# Shaping a helical minibinder against a Flavobacterium DUF5666 protein

The site on this DUF5666 domain-containing protein from Flavobacterium poses a mixed chemical problem. Its strands expose leucine, valine and isoleucine beside polar amides, with lysines and an arginine nearby. A binder must cover nonpolar surface while compensating any polar groups it takes out of water. Nothing here has been tested at the bench: all structures and effects on binding are a model's predictions.

Target sequence: MKKVLVLLVFFAFAETFAQDTISTKVITNFIGKDKFVKGKVVGVRKSTETNLITLNIDVAFPNNIFSVVVSEKLLNRLKIDYNKLKDKNIVVKGVIVNGKESGGLPSIINPQKFAIVK

Starting 82-residue binder: DFEKKLEKIEKKARKIKRRLRKLLKKKKSYIVRAFIRSNIRQLRSLLRIVRKLRKRGSSNKELIEQLQEIVIAADDFVQEYD

Backbone model:
């Protein structure tokens, strides 16, 4: 039963990604909206001040366009080593916030869902 | 069985939400504050859903697990940053 349930959830999740996911190219059109966003992790930084992990998506610093901020505990629960995230494709779900909250950059902070995709 | 789980989820969500509000008063970092506000927003949404499910008496295991995951994540954050 548990194995069958896990498979069904996985299929539903993958199908949702394909139909409702936006790219970072249109991110500024969706400020304040709760969206699935896909992209490639091109930069990874752990803050020594806060211990939070910042992922730059599609475009690296200093011209970065979108970031994802996660706790290391979230990644550890997903069995993801943040040091191995660079160059991975991911999908995240969350509210896209104004850069004032994230230092002037559109971001998803504390995403509801986080997955590495192929 | 689902009603008892929903009641526990609601109580824990309210407790964690109170702790997050207190933590927001203490933290000055913009990004940490944004994390706190994000957790509060997710718990507020969860509480709306839980109240509706309890009022109508309908639920399912998959939805309960999704609600529990939100509470667990918020609790983990509070324990780490408090």

At the start, the binder's second helix lays Ile31 and Phe35 across target Leu52, Val69 and Ile109, while its Ser38, Asn39 and Gln42 hydrogen-bond to target Asn110. The third helix reaches target Lys73, Arg77 and Thr50. Every substitution below is in the binder, and each variant is compared with its parent, the best design so far.

## The basic helix and the ends of the interface

The first variant combines A73N and D76E in the third helix. Ala73 only grazes target Arg77, while Asp76 forms a salt bridge with that arginine and rests against target Lys73. Predicted affinity increases, and this variant becomes the parent. Asn73 hydrogen-bonds to target Asn110, and Glu76 keeps the salt bridge while lying along Arg77. The added amide and the longer acid may both contribute.

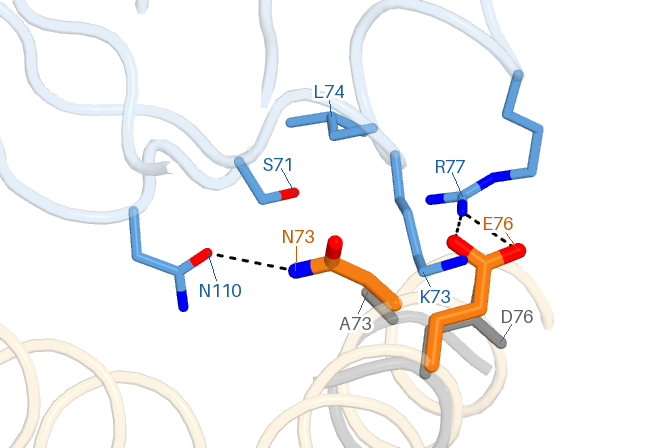
A73N and D76E near target Ser71, Lys73, Leu74, Arg77 and Asn110, with old side chains gray, new ones orange and target residues blue. Only one of the repeated predictions is pictured each time, with dashes for its possible hydrogen bonds; the text follows the consensus of the predictions, so the two can differ.

Y30E and Y81S replace two tyrosines. Tyr30, in the second helix, leans on target Lys100; Tyr81, in the third, touches target Thr50 and Leu52 and hydrogen-bonds to the Thr50 backbone. The predicted effect is strongly negative. Glu30 still meets target Lys100, along with Glu101, but Ser81 has no lasting contact, and binder Val32 loses target Thr50. Serine's short reach at position 81 is a plausible cause, though the pair is not separated.

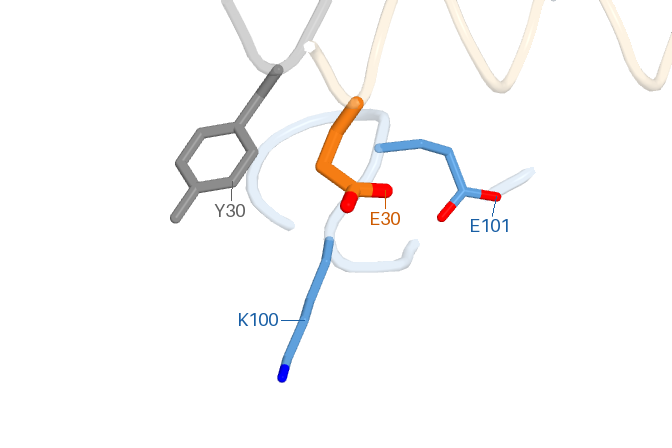
Y30E beside target Lys100 and Glu101.

## The strand face around target Asn110

Next come S38F, E76Q and Y81N. In the parent, Ser38 hydrogen-bonds to target Asn110, Glu76 pairs with target Arg77, and Tyr81 lies on target Thr50 and Leu52. This is a far poorer predicted binder, and the model cannot place it reliably. Crowding by Phe38, loss of the acid's charge and loss of the tyrosine ring are all possible reasons.

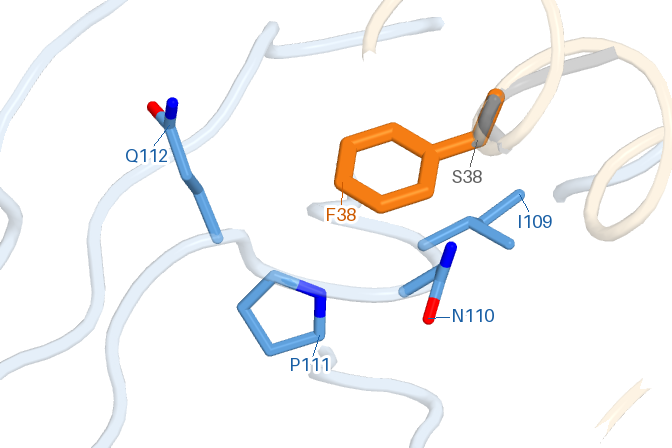
S38F, with the variant laid onto the parent's pose, near target Ile109, Asn110, Pro111 and Gln112.

Another variant carries N39L, R41M and E76W. Asn39 hydrogen-bonds to target Asn110, Arg41 brushes target Val95, and Glu76 bridges to target Arg77. Together the substitutions are predicted to destabilize the complex greatly. Leu39 rests on Asn110, Met41 finds no regular partner, and Trp76 lies against target Lys73 and Arg77. Binder Phe35 gains target Ser71, but binder Asn73 loses its bond to Asn110. The new nonpolar contacts perhaps fail to repay the third helix's lost salt bridge and hydrogen bond.

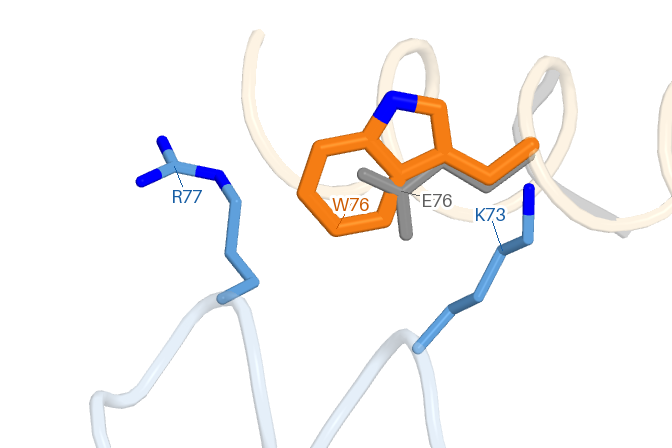
E76W beside target Lys73 and Arg77, with the parent laid onto the variant's pose.

Y30R and F35S both alter the second helix. Tyr30 touches target Lys100, and Phe35 sits among target Leu52, Val69, Val70, Ile109 and Asn110. Predicted affinity decreases sharply, leaving no trustworthy bound arrangement. The likelier cause is F35S, since a small hydroxyl side chain cannot cover hydrophobic surface as a phenyl ring does, although Arg30 also brings positive charge toward a lysine.

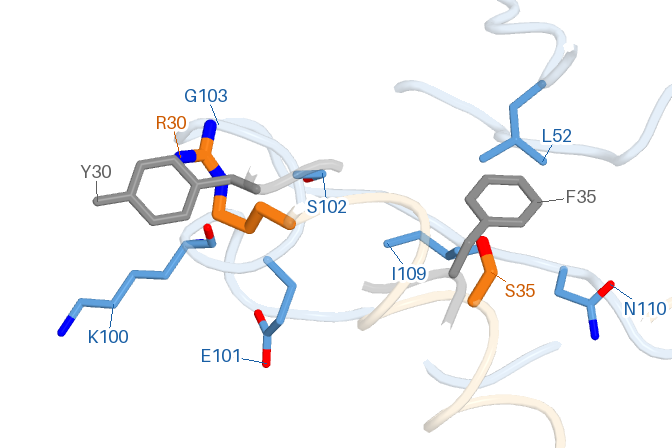
F35S and Y30R with target Leu52, Lys100, Glu101, Ile109 and Asn110.

L46A and Q66T shorten a side chain in each of the two contacting helices. Leu46 has no persistent target contact, and Gln66 just reaches target Lys113. The pair is expected to help, and both are carried forward. Thr66 hydrogen-bonds to Lys113, suggesting that its hydroxyl is better placed than the flexible amide. Ala46 stays off the target, so any contribution from it is probably indirect.

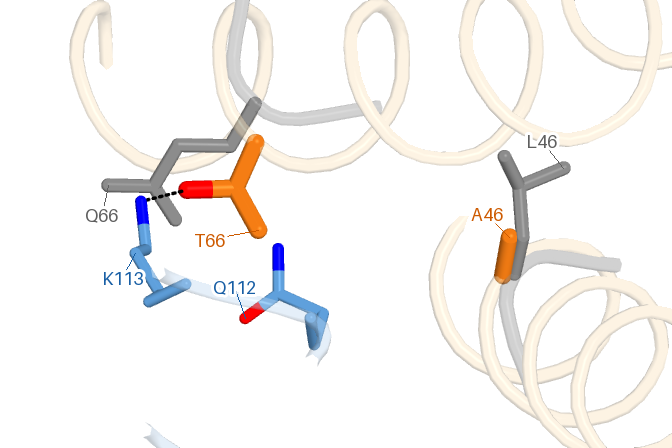
Q66T and L46A, shown with target Gln112 and Lys113.

In the variant with N39G, S45E and Q79E, only one replaced residue engages the target steadily: Asn39, through its hydrogen bond to target Asn110. The predicted effect is positive, and all three join the parent. Gly39 hardly meets Asn110, and neither glutamate settles on the target. However, binder Phe35 adds contact with target Ser71 and a backbone hydrogen bond to Asn110, while binder Ser38 shifts its bond from Asn110 to the backbone of target Ile109. Glycine may let the helix seat more closely, and the acids may suit this basic target from a distance.

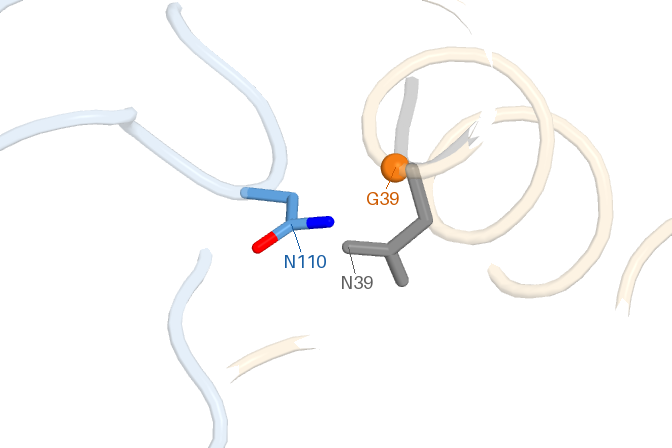
N39G next to target Asn110.

## The Lys100 loop, Lys113 and the hydrophobic patch on the target

K22A and Y30S change first-helix Lys22, which does not engage the target, and Tyr30, which rests on target Lys100. Predicted affinity is essentially unchanged, so the parent stays. Ser30 touches target Glu101 instead, suggesting that this edge of the interface does not need a ring.

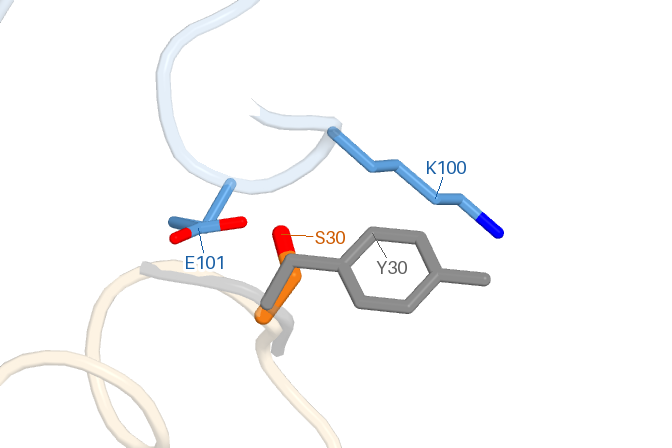
Y30S beside target Lys100 and Glu101.

F35I, E69Y and I72V arrive together. Phe35 covers the hydrophobic patch, Glu69 skims target Lys113, and Ile72 lies against target Arg77. The combination is expected to hurt badly, and the model finds no dependable docking geometry. Isoleucine is hydrophobic, but its smaller, branched shape may fill the ring's space poorly. The two third-helix substitutions could share the blame.

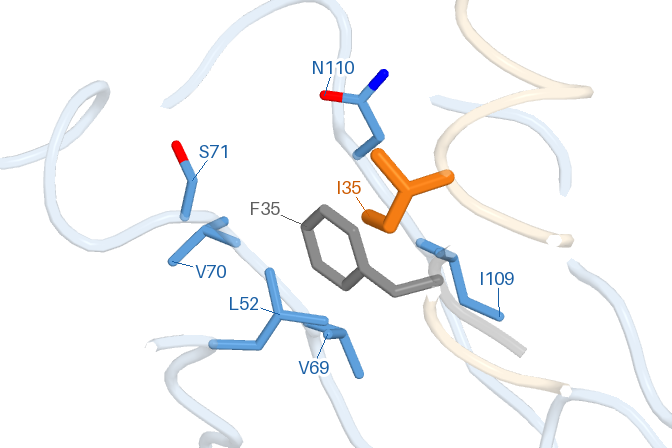
F35I among target Leu52, Val69, Val70, Ser71, Ile109 and Asn110.

With Y30G and T66D, the affected contacts are Tyr30 against target Lys100 and the Thr66 hydrogen bond to target Lys113. The predicted effect is about neutral, and neither is kept. Gly30 makes only faint contact with target Glu101, while Asp66 forms a salt bridge with Lys113. An acid may serve this lysine about as well as a hydroxyl, unless the two substitutions offset each other.

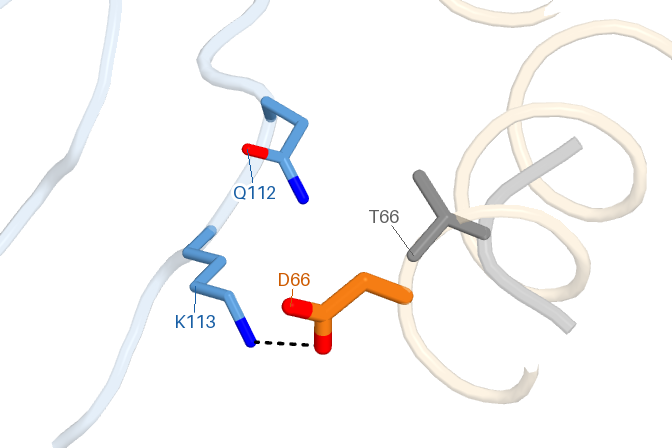
T66D near target Gln112 and Lys113.

I31W and E80I replace Ile31, which nestles against target Leu52, Val69 and Ile109, and Glu80, which touches target Lys73. A large decrease in predicted affinity follows. Trp31 retains Val69 and Ile109 but exchanges Leu52 for target Ser102, and Ile80 still meets Lys73. Binder Ala34 loses target Glu101, although binder Tyr30 and Thr66 gain some packing. The indole may be too bulky for its place, and removing an acid beside a lysine could add to the cost.

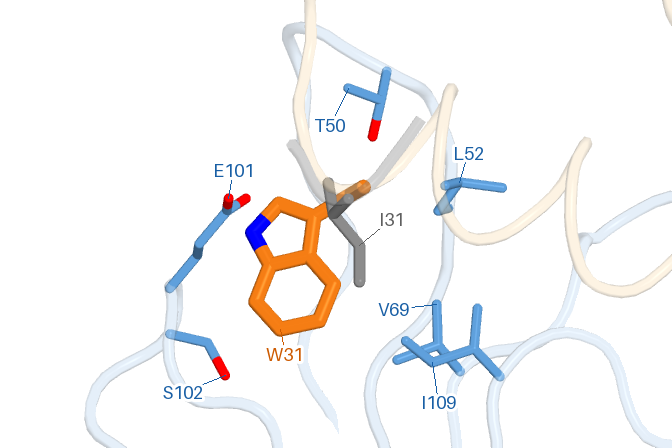
I31W with target Thr50, Leu52, Val69, Glu101, Ser102 and Ile109.

F35I now appears with T66Q. Phe35 spans the strand face and bonds through its backbone to target Asn110, while Thr66 bonds to target Lys113. The result is a much poorer predicted binder whose placement is too uncertain for contacts to be read. Restoring glutamine may forfeit the lysine bond, but every variant lacking Phe35 has suffered similarly, which points toward the ring without isolating it.

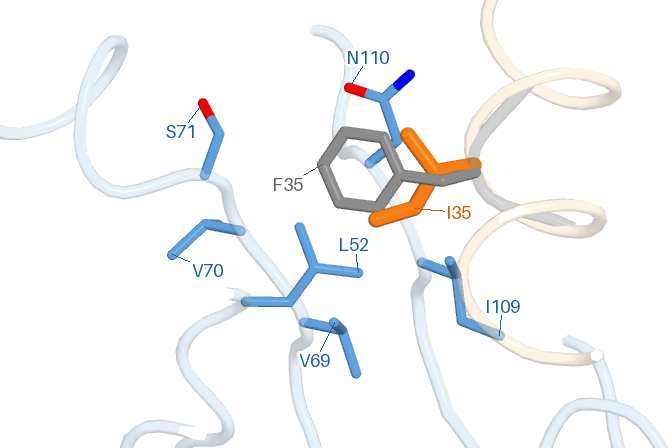
F35I, with the variant laid onto the parent's pose, among target Leu52, Val69, Val70, Ser71, Ile109 and Asn110.

## The rim of the interface and positions behind it

I49A and F77T trim two hydrophobic side chains. Ile49, in the second helix, has no regular target partner, and Phe77, in the third, only brushes target Leu52. These substitutions are predicted to stabilize the complex, giving a new parent. Ala49 remains out of contact and Thr77 grazes target Asn110. Elsewhere, binder Asn73 regains a hydrogen bond to Asn110 that had lapsed, and binder Glu80 bonds to target Asn51, although binder Glu45 nears the like-charged target Asp34. Reduced bulk may let the helices settle so that neighboring polar groups align better.

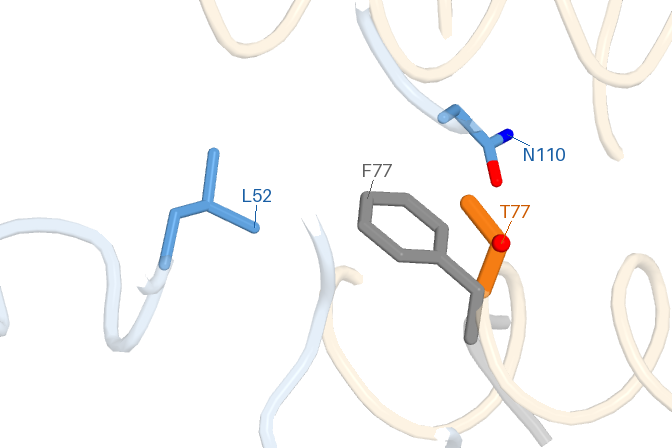
F77T near target Leu52 and Asn110.

K52E, K55R and K61A alter three lysines in the second and third helices, none in sustained contact with the target. Predicted affinity holds about level, and the parent is retained. The new residues also stay clear of the target, which probably explains why the altered charge matters so little.

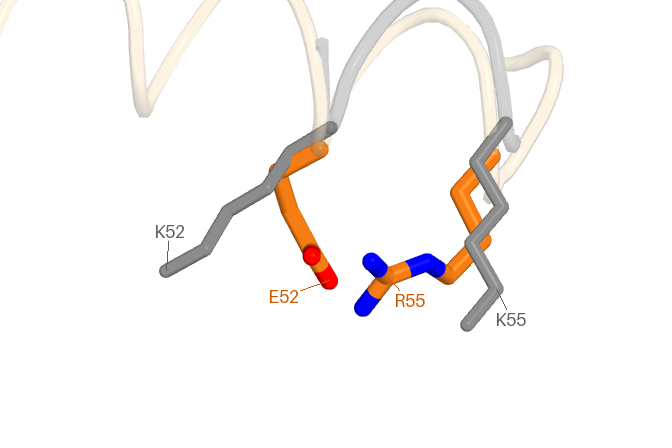
K52E and K55R, with no target residue close enough to be drawn.

K15E, Y30S and K55R combine changes at two noncontacting lysines with one at Tyr30, which now lies on target Lys100 and Glu101. This variant is a comparable predicted binder and is not adopted. Ser30 keeps only the Glu101 contact, while Glu15 and Arg55 find no target partner. Again the ring at position 30 appears dispensable.

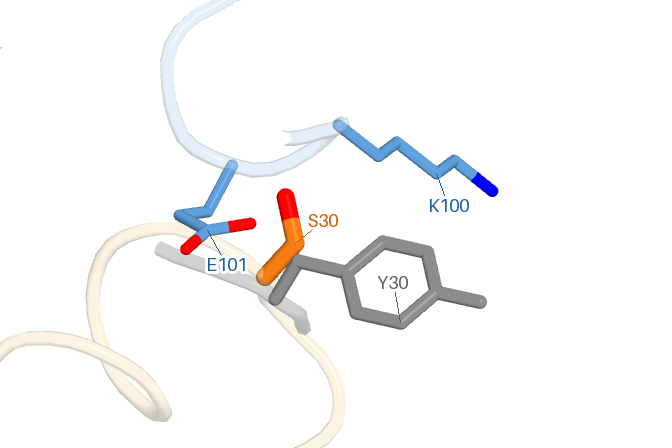
Y30S with target Lys100 and Glu101.

S29R and K52E involve Ser29, a loop residue that lightly touches target Thr50, and Lys52, which lies off the interface. The pair is expected neither to help nor to hurt appreciably, so the parent stands. Arg29 forms a salt bridge with target Glu49, Glu52 stays unengaged, and binder Ala34 loses target Glu101. Salt bridges at an edge compete with water, and the lost packing may cancel any gain.

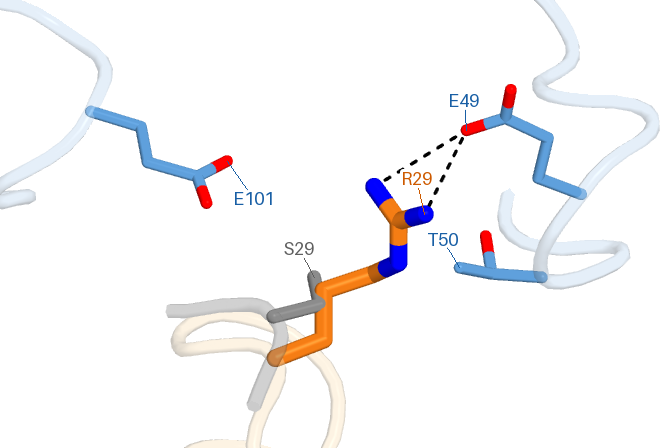
S29R near target Glu49, Thr50 and Glu101.

I70L and E80Y both fall in the third helix. Ile70 rests on target Gln112, while Glu80 hydrogen-bonds to target Asn51 and forms a salt bridge with target Lys73. The predicted effect is large and negative. Leu70 keeps Gln112, and Tyr80 spreads over target Asn51, Leu52, Ser71 and Lys73, bonding to the Asn51 backbone. Yet the salt bridge disappears, as do the bonds from binder Thr66 to target Lys113 and from binder Tyr81 to the target Thr50 backbone. The added surface may come at the price of displacing the helix.

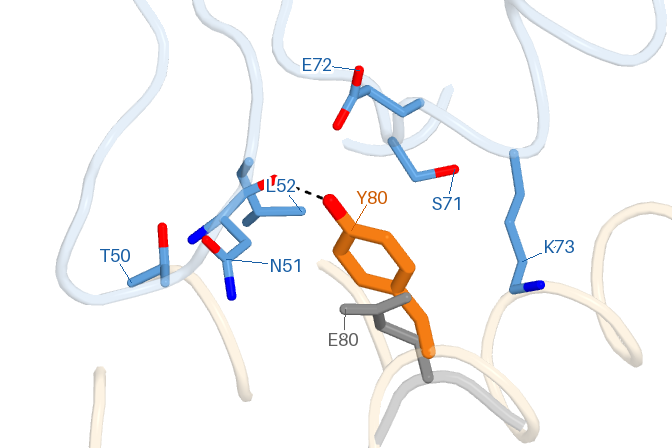
E80Y among target Thr50, Asn51, Leu52, Ser71, Glu72 and Lys73.

## The interface as a whole

The best design is the parent established by I49A and F77T, which also carries N39G, S45E, L46A, Q66T, A73N, D76E and Q79E. It is a far better predicted binder than the starting design, and its interface is modelled with confidence.

Final sequence: DFEKKLEKIEKKARKIKRRLRKLLKKKKSYIVRAFIRSGIRQLREALRAVRKLRKRGSSNKELIETLQEIVINADETVEEYD

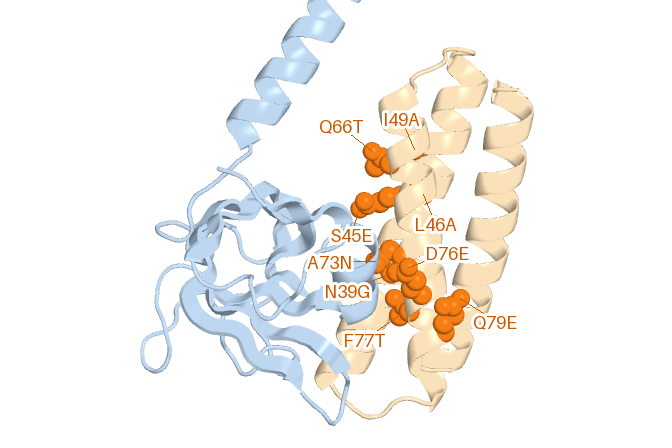
The final complex, with the target pale blue, the binder pale orange and side chains that differ from the start as orange spheres.

The predictions favor a closely fitted hydrophobic center, with binder Phe35 and the compact aliphatic Ile31 over target Leu52, Val69 and Ile109. Around target Asn110 they favor small or polar binder residues: Ser38, Gln42 and Asn73 supply hydrogen bonds, and Gly39 appears to leave room. Along the third helix, they favor acids at 69, 76 and 80 facing target Arg77 and Lys73, a hydroxyl or acid at 66 for target Lys113, and a tyrosine at 81 that reaches the target Thr50 backbone. Smaller side chains at binder positions 46, 49 and 77 accompany predicted gains, while position 30 and the noncontacting lysines that were varied seem tolerant.

Because substitutions come in groups, these assignments remain inferences. With that caution, the predictions argue against replacing the binder's rings at 35 and 81 with smaller groups, putting bulky aromatics at 31 or 38, or trading the acids at 76 and 80 for uncharged side chains, even ones that touch more of the target.